# Editing a minibinder against an RloB domain-containing protein

The target is an RloB domain-containing protein from Bacteroidota.

Target sequence: MGRTRRKPKGKKINPTFFVFCEGKTEVAYVHFLKKKYRVSSIQIHAAEKGNNISKNYIENYKQDKFTAENDLDFLMYDLDAPKMLERLSAIPNAILLVSNPCIELWFILHYKNQVTAIDSKSCFREVKTQCNSYEKGTISSELFNALTNLEAEAIAKAKQQEAFKNPSSTIYLLLEKLQDFNL

Starting binder sequence: QSSSSSSDLSPEERAELRRLIARLQERMNELEAALKELARDGSRRARREYEEVLIQYKAAAYLVEQARRELQ

Predicted structure:
């Protein structure tokens, strides 16, 4: 009875979120999101690709996957390289989850409002100051707790920033999408 | 004022930037149409989608501005 009622909520098949990640820290963050939203009706796939992401790579990645018409592609990347935004924007129908200068800026927003320009090394140091156990490529239990408990704060701060400029992050777009399906 | 004199761009590079601008403006027109349609829908899902589309529009607009600065 309940299983059949889940199906008719306006969509016949729930979408898969394919999150293409620049590196290991982005993958670790997506794995954190999979744990936080595990009761969601959405499947989340994290794929580490690096700097040469392309439409062709995405199509090839999906060749052996179950896909549906309403699946979503996300690009989780740093804006720390020349022409990165141009390259990412050329990929059709992908949602940009970009952070200037880096994903650590998104983590900082969980703890404080960053309003001045900041480079990647300073972002790493600031996360380390707020979360002494922080290491690239992993989500320590201290960071896990902050990401869990302060998500709404980080979303609010990121939405006040000017997209694509330093500092900014659009990672919140993924979170808002997950929240809509977690209802 | 000469539009080409101080630039280190070749004529081919300038033509490529102009084509890029044209493609980005066409995409912005498409995104504007989508934004207007979503704005008429009052649902929470439509407001979320509006935010996502607006970011894509802003990305295209940012890239147009960058390309225009290169052309001067």
């Amino acid at each position: 009875m309940g299983r059949t009622r889940r199906k008719p909520k306006g969509k016949k098949i729930n979408p898969t979120f394919f999150v293409f990640c620049e590196g290991k820290t982005e993958v670790a963050y997506v794995h954190f999101l999979k744990k936080k939203y595990r009761v969601s009706s959405i499947q989340i796939h994290a794929a580490e690709k690096g700097n040469n992401i392309s439409k062709n790579y995405i199509e090839n990645y999906k060749q052996d996957k179950f896909t549906a018409e309403n699946d979503l592609d996300f690009l989780m990347y740093d804006l720390d390289a020349p022409k990165m935004l141009e390259r990412l924007s050329a990929i059709p129908n992908a949602i940009l989850l970009v952070s200037n200068p880096c994903i650590e800026l998104w983590f900082i927003l969980h703890y404080k409002n960053q309003v001045t320009a900041i480079d990647s090394k300073s972002c790493f140091r600031e996360v380390k100051t707020q979360c002494n156990s922080y290491e690239k490529g992993t989500i320590s239990s201290e960071l896990f707790n902050a990401l869990t408990n302060l998500e709404a704060e980080a979303i609010a701060k990121a939405k006040q920033q000017e997209a694509f400029k330093n500092p900014s992050s659009t990672i919140y777009l993924l979170l808002e999408k997950l929240q809509d399906f977690n209802l | 004022q000469s539009s080409s004199s101080s630039s280190d761009l070749s004529p081919e590079e300038r033509a490529e930037l102009r084509r890029l601008i044209a493609r980005l403006q066409e995409r912005m027109n498409e995104l504007e149409a989508a934004l207007k349609e979503l704005a008429r829908d009052g649902s929470r899902r439509a407001r979320r989608e509006y935010e996502e589309v607006l970011i894509q529009y802003k990305a295209a607009a940012y890239l147009v501005e960058q390309a225009r600065r290169e052309l001067q």

Every structure here, and every gain, loss or lack of change in binding, is a computational estimate rather than a measurement.

## Arg44Glu

Q: Arg44, in the binder's second helix, forms a salt bridge with the target's Asp180. Which way, if any, does predicted binding move with Arg44Glu?

A: It shows no clear change, so we keep the starting design. Glu44 finds no lasting partner, and the binder's Arg48 loses its hold on the target's Glu176. Since even a charge reversal is tolerated, the bridge to Asp180 probably contributes little.

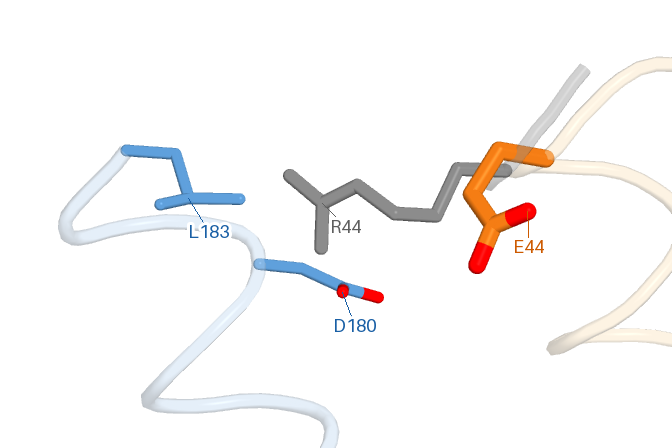
Arg44Glu beside Asp180 and Leu183, with the old side chain in gray, the new one in orange and the target's residues in blue. Here and below, any dashes link polar atoms that lie close in one sampled model; a bond that most other predictions lack is treated as absent in the text.

## Arg48His and Ala59Tyr

Q: The binder's Arg48 forms salt bridges with the target's Glu176 and Asp180, while Ala59, further along the second helix, rests against the target's Phe164. What is the verdict on Arg48His with Ala59Tyr?

A: Detrimental, by prediction, and the binder has no reliable placement. Histidine is shorter than arginine and mostly uncharged, while tyrosine needs far more room than alanine. Either could be responsible.

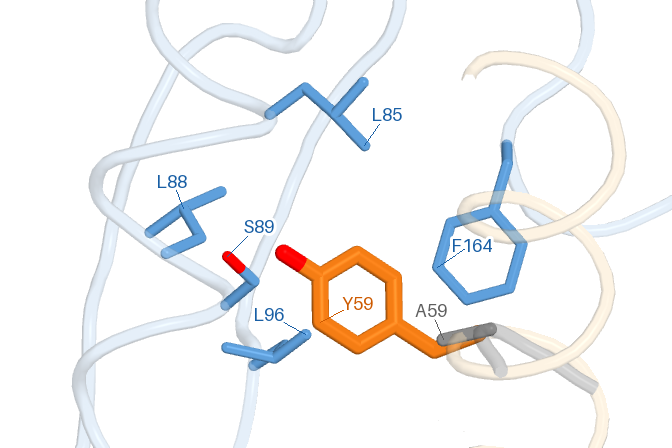
Ala59Tyr with the target's Leu85, Ser89, Leu96 and Phe164.

## Glu51Lys

Q: Glu51, in the binder's second helix, pairs with the target's Lys159 but also lies near the like-charged Glu176. Is Glu51Lys worth pursuing?

A: No, it is predicted to bind worse, and its position on the target becomes uncertain. Lysine might have suited Glu176, but it would also turn the attraction to Lys159 into repulsion. The pairing with Lys159 seems to matter more.

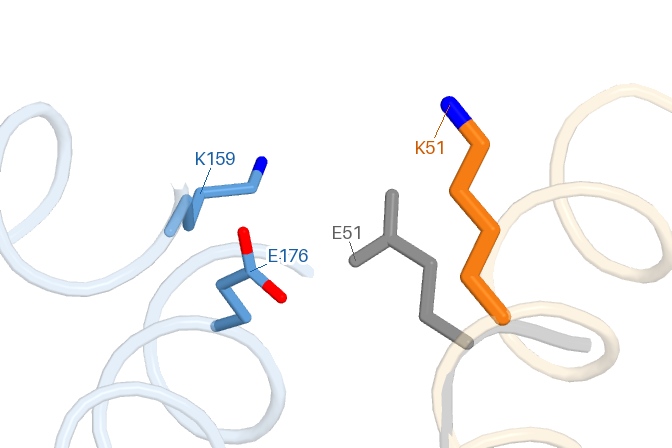
Glu51Lys with the target's Lys159 and Glu176.

## Leu20Phe

Q: Leu20, in the binder's first helix, only grazes the target's Glu86. If we introduce Leu20Phe, does predicted binding go down?

A: No, it holds steady, and we leave the edit behind. The larger ring does settle against Glu86, but a charged side chain probably offers it little hydrophobic surface to bury.

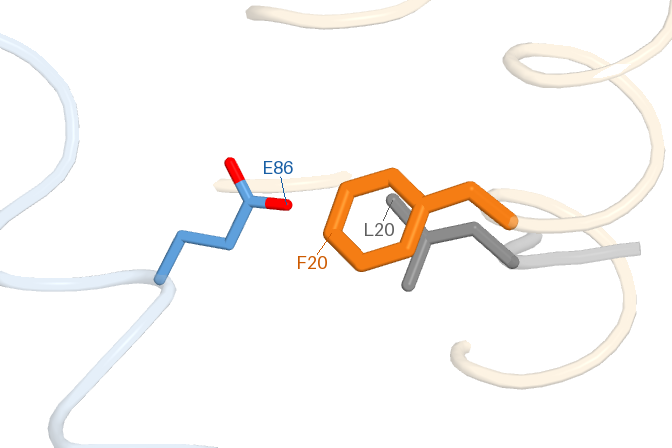
Leu20Phe beside the target's Glu86.

## Glu52Arg

Q: Glu52, in the binder's second helix, lies against the target's Lys177 and forms a salt bridge with it. In which direction, if any, does Glu52Arg shift predicted binding?

A: Neither, to any real degree. Arg52 leaves Lys177 for Ile95, on a target strand. The binder's Ala59 and Tyr62 gain contact with the target's Leu85 and Phe164, respectively, while its Arg48 loses the bridge to Glu176. New packing may offset the lost charge pairs.

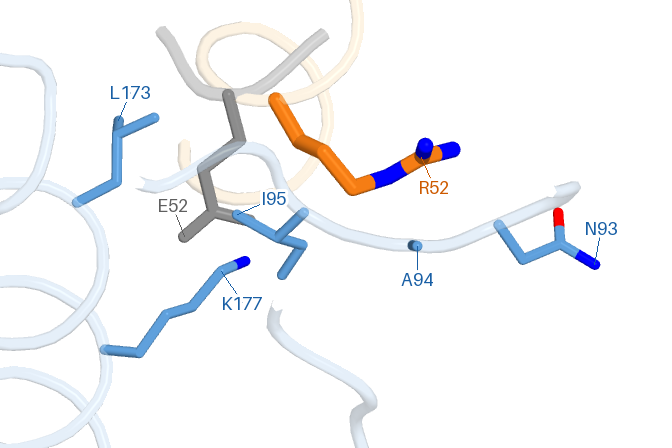
Glu52Arg with the target's Ile95, Leu173 and Lys177.

## Glu52Lys and Leu63Val

Q: The binder's Glu52 still pairs with the target's Lys177, and Leu63, later in that helix, sits against the target's Leu85 and Glu86. How should we judge Glu52Lys with Leu63Val?

A: Neutral, in the computed comparison. Lys52 reaches the target's Ile95 and Leu173 but faces the like charge of Lys177, and the smaller Val63 keeps leucine's partners. The binder's Arg27, Arg48 and Glu51 gain hydrogen bonds to the target's Asn93, Gln179 and Tyr172, respectively, though Arg48 no longer lies snugly against Asp180. Gains and losses may simply cancel.

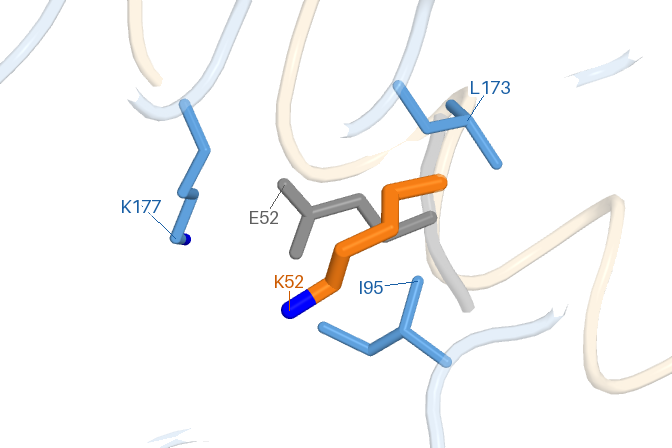
Glu52Lys with the target's Ile95, Leu173 and Lys177.

## Glu52His

Q: Is Glu52His, another replacement for the binder's partner to the target's Lys177, worth pursuing?

A: Not for binding, which is predicted to be about unchanged. His52 leans on the target's Leu173, and the binder's Arg48 trades its salt bridge with Glu176 for a hydrogen bond to that residue's backbone. The Lys177 bridge looks replaceable, perhaps because nonpolar contacts are available nearby.

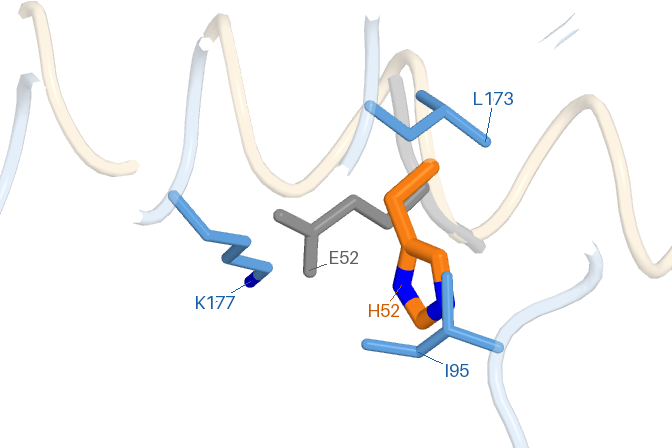
Glu52His with the target's Ile95, Leu173 and Lys177.

## Glu52Ile and Ala59Tyr

Q: The best design so far remains the start, with Glu52 on the target's Lys177 and Ala59 on its Phe164. If we combine Glu52Ile with Ala59Tyr, does predicted binding fall?

A: Yes, it drops, and no dependable bound arrangement emerges. Position 52 has accepted other residues, which casts suspicion on a bulky tyrosine crowding the interface. Isoleucine is untested alone, however, and its branched shape could also contribute.

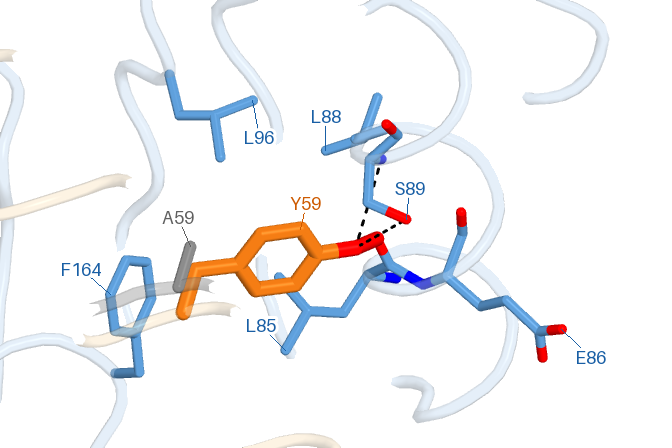
Ala59Tyr with the target's Leu85, Glu86, Ser89, Leu96 and Phe164.

## Arg44Asn and Ala59Tyr

Q: The binder's Arg44 bridges to the target's Asp180, and its Ala59 meets Phe164. Which way, if any, does modelled binding go with Arg44Asn and Ala59Tyr?

A: It deteriorates, again without a trustworthy placement. Every candidate carrying Tyr59 has now fared worse, whatever its companion edit. That suggests too little room for the ring, although no candidate isolates it.

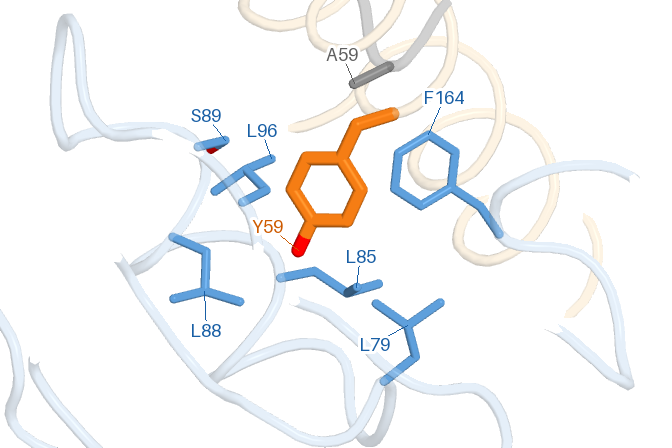
Ala59Tyr with the target's Leu79, Leu85, Leu88, Ser89, Leu96 and Phe164.

## Ile55Glu

Q: Ile55, midway along the binder's second helix, nestles among the target's Phe164, Thr170 and Leu173. What is the verdict on Ile55Glu?

A: Unfavorable for predicted binding, with the complex left ill defined. Isoleucine suits this largely nonpolar patch. Glutamate would have to shed water there without an obvious positive partner, which probably explains the loss.

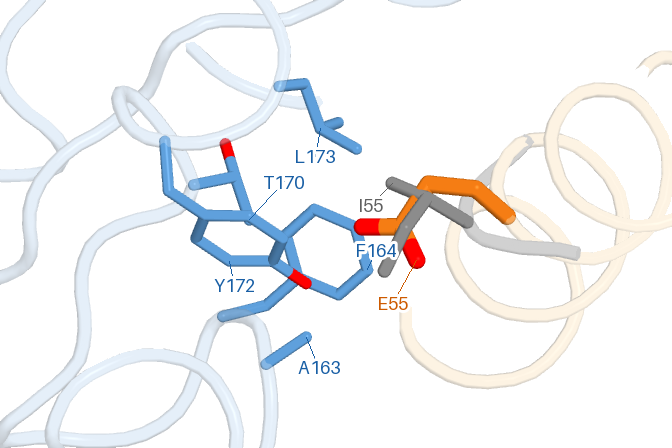
Ile55Glu with the target's Phe164, Thr170, Tyr172 and Leu173.

## Leu63Met and Glu70Val

Q: The binder's Leu63 contacts the target's Leu85 and Glu86, while Glu70, near the end of the second helix, only brushes the target's Lys83. Is Leu63Met with Glu70Val worth taking further?

A: No, the prediction is weaker binding, with no convincing docked position. Methionine is longer and more flexible than leucine and may fit less well. Valine removes a charge near Lys83 and is less suited to a helix. We cannot separate these effects.

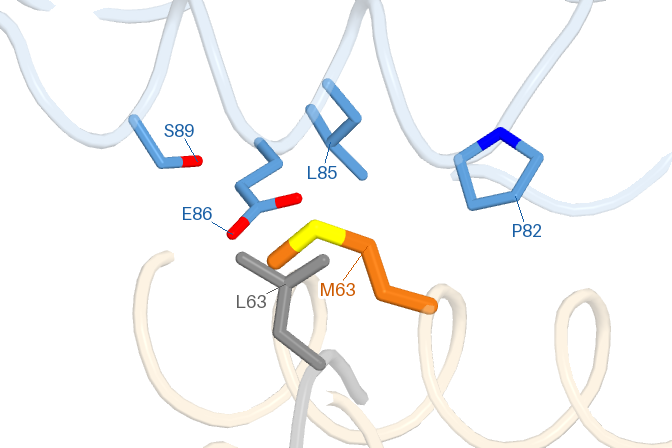
Leu63Met with the target's Pro82, Leu85, Glu86 and Ser89.

## Arg44His

Q: If we introduce Arg44His, replacing the binder arginine that bridges to the target's Asp180, does predicted binding go down?

A: No, it goes up, and this becomes the best design so far. His44 forms a hydrogen bond with Asp180. A compact side chain may hold that contact at less cost in flexibility than arginine, whose bridge already seemed dispensable, but the contacts alone do not establish why it does better.

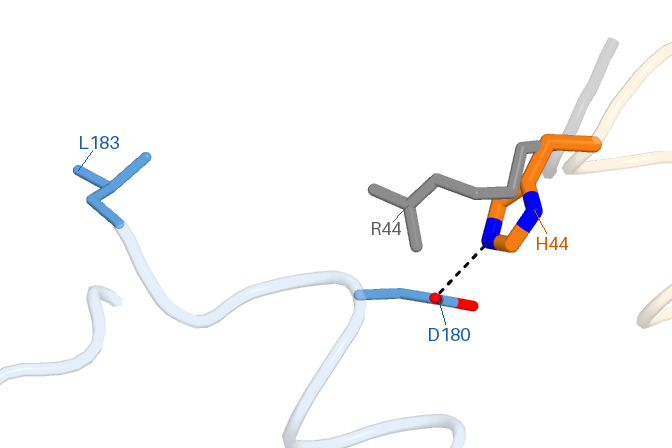
Arg44His beside the target's Asp180 and Leu183.

## Leu20Tyr and Leu63Phe

Q: We now build on His44. The binder's Leu20 just reaches the target's Glu86, and its Leu63 lies against Leu85 and Glu86. How, if at all, does predicted binding change with Leu20Tyr and Leu63Phe?

A: It deteriorates sharply, and the binder's placement is unreliable. Both edits bring aromatic rings toward the same target helix and may crowd it. The earlier tolerance of Phe20 points toward Phe63, but tyrosine's hydroxyl or the combination could also be at fault.

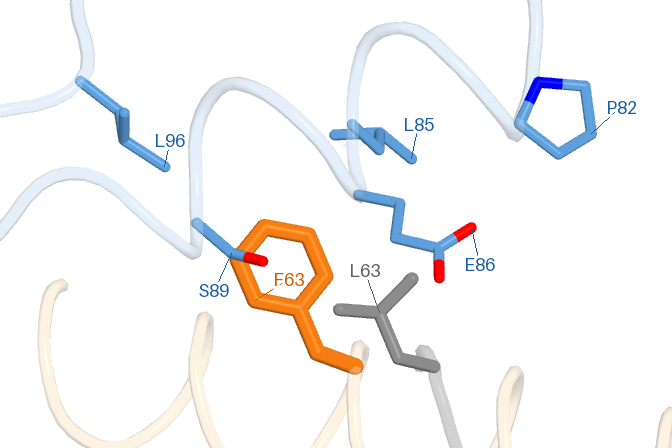
Leu63Phe with the target's Pro82, Leu85, Glu86, Ser89 and Leu96.

## Asp41Glu and Gln56Arg

Q: Neither Asp41, in the binder's first helix, nor Gln56, in its second, keeps a stable contact with the target. What is the verdict on Asp41Glu with Gln56Arg?

A: Strongly beneficial, by prediction, so both join His44 in the best design so far. Arg56 lies against Leu96 on a target strand, while Glu41 still has no regular partner. The binder's Arg27 gains a hydrogen bond to the target's Ser89, and its Glu52 now touches Ile95.

Arginine's long hydrocarbon stem can cover a leucine while its charge stays in water. That makes it the more visible explanation, but glutamate favors helices more than aspartate does, and neither edit is tested alone.

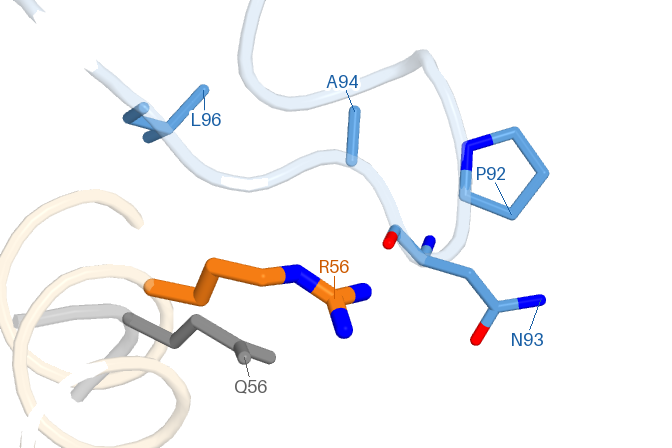
Gln56Arg with the target's Pro92, Asn93, Ala94 and Leu96.

## Ala59Met

Q: In the best design so far, the binder's Ala59 touches the target's Leu85 and Phe164. Is Ala59Met worth pursuing?

A: No, it is predicted to bind far worse, and we keep alanine. Met59 retains those partners and also reaches the target's Ser89 and Leu96. However, the binder's Arg27 loses its hydrogen bond to Ser89, and its Tyr62 comes away from Phe164. The larger side chain probably disturbs the fit of its neighbors, consistent with the Tyr59 candidates.

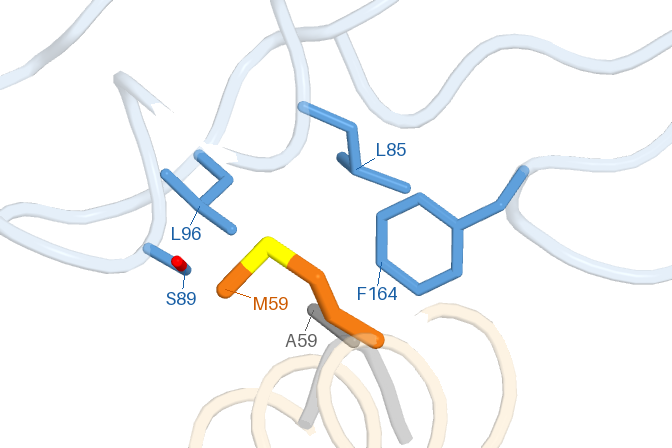
Ala59Met with the target's Leu85, Ser89, Leu96 and Phe164.

## The final design

The best design overall carries Asp41Glu, Arg44His and Gln56Arg. It is predicted to bind far better than the start, with a confidently modelled interface.

Final sequence: QSSSSSSDLSPEERAELRRLIARLQERMNELEAALKELAREGSHRARREYEEVLIRYKAAAYLVEQARRELQ

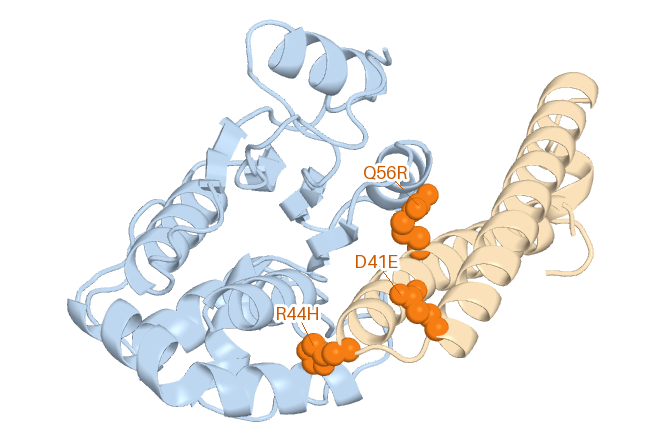
The final complex, with the target in pale blue, the binder in pale orange and the side chains that differ from the start as orange spheres.

## What this target wants from a binder

The predictions favor a closely fitted nonpolar face on the binder's second helix. Ile55 covers the target's Phe164, Thr170 and Leu173, and a small Ala59 fits against Leu85 and Phe164. The binder's Tyr62 and Lys58 also lean on Phe164, while Leu63 meets Leu85 and Glu86.

Around that face, they favor complementary polar groups: an acidic Glu51 for the target's Lys159, a basic Arg48 for Glu176 and Asp180, and His44 to hydrogen bond with Asp180. The favored design also has a long Arg56 over the target's Leu96, introduced together with Glu41, and Arg27 bonded to Ser89. Binder position 52 is more forgiving, and position 20 accepts phenylalanine without benefit.

The predictions argue against an acid at binder position 55, a positive charge at 51 and added bulk at 59. Longer or bulkier residues at 63 also look risky, though that evidence comes only from paired edits.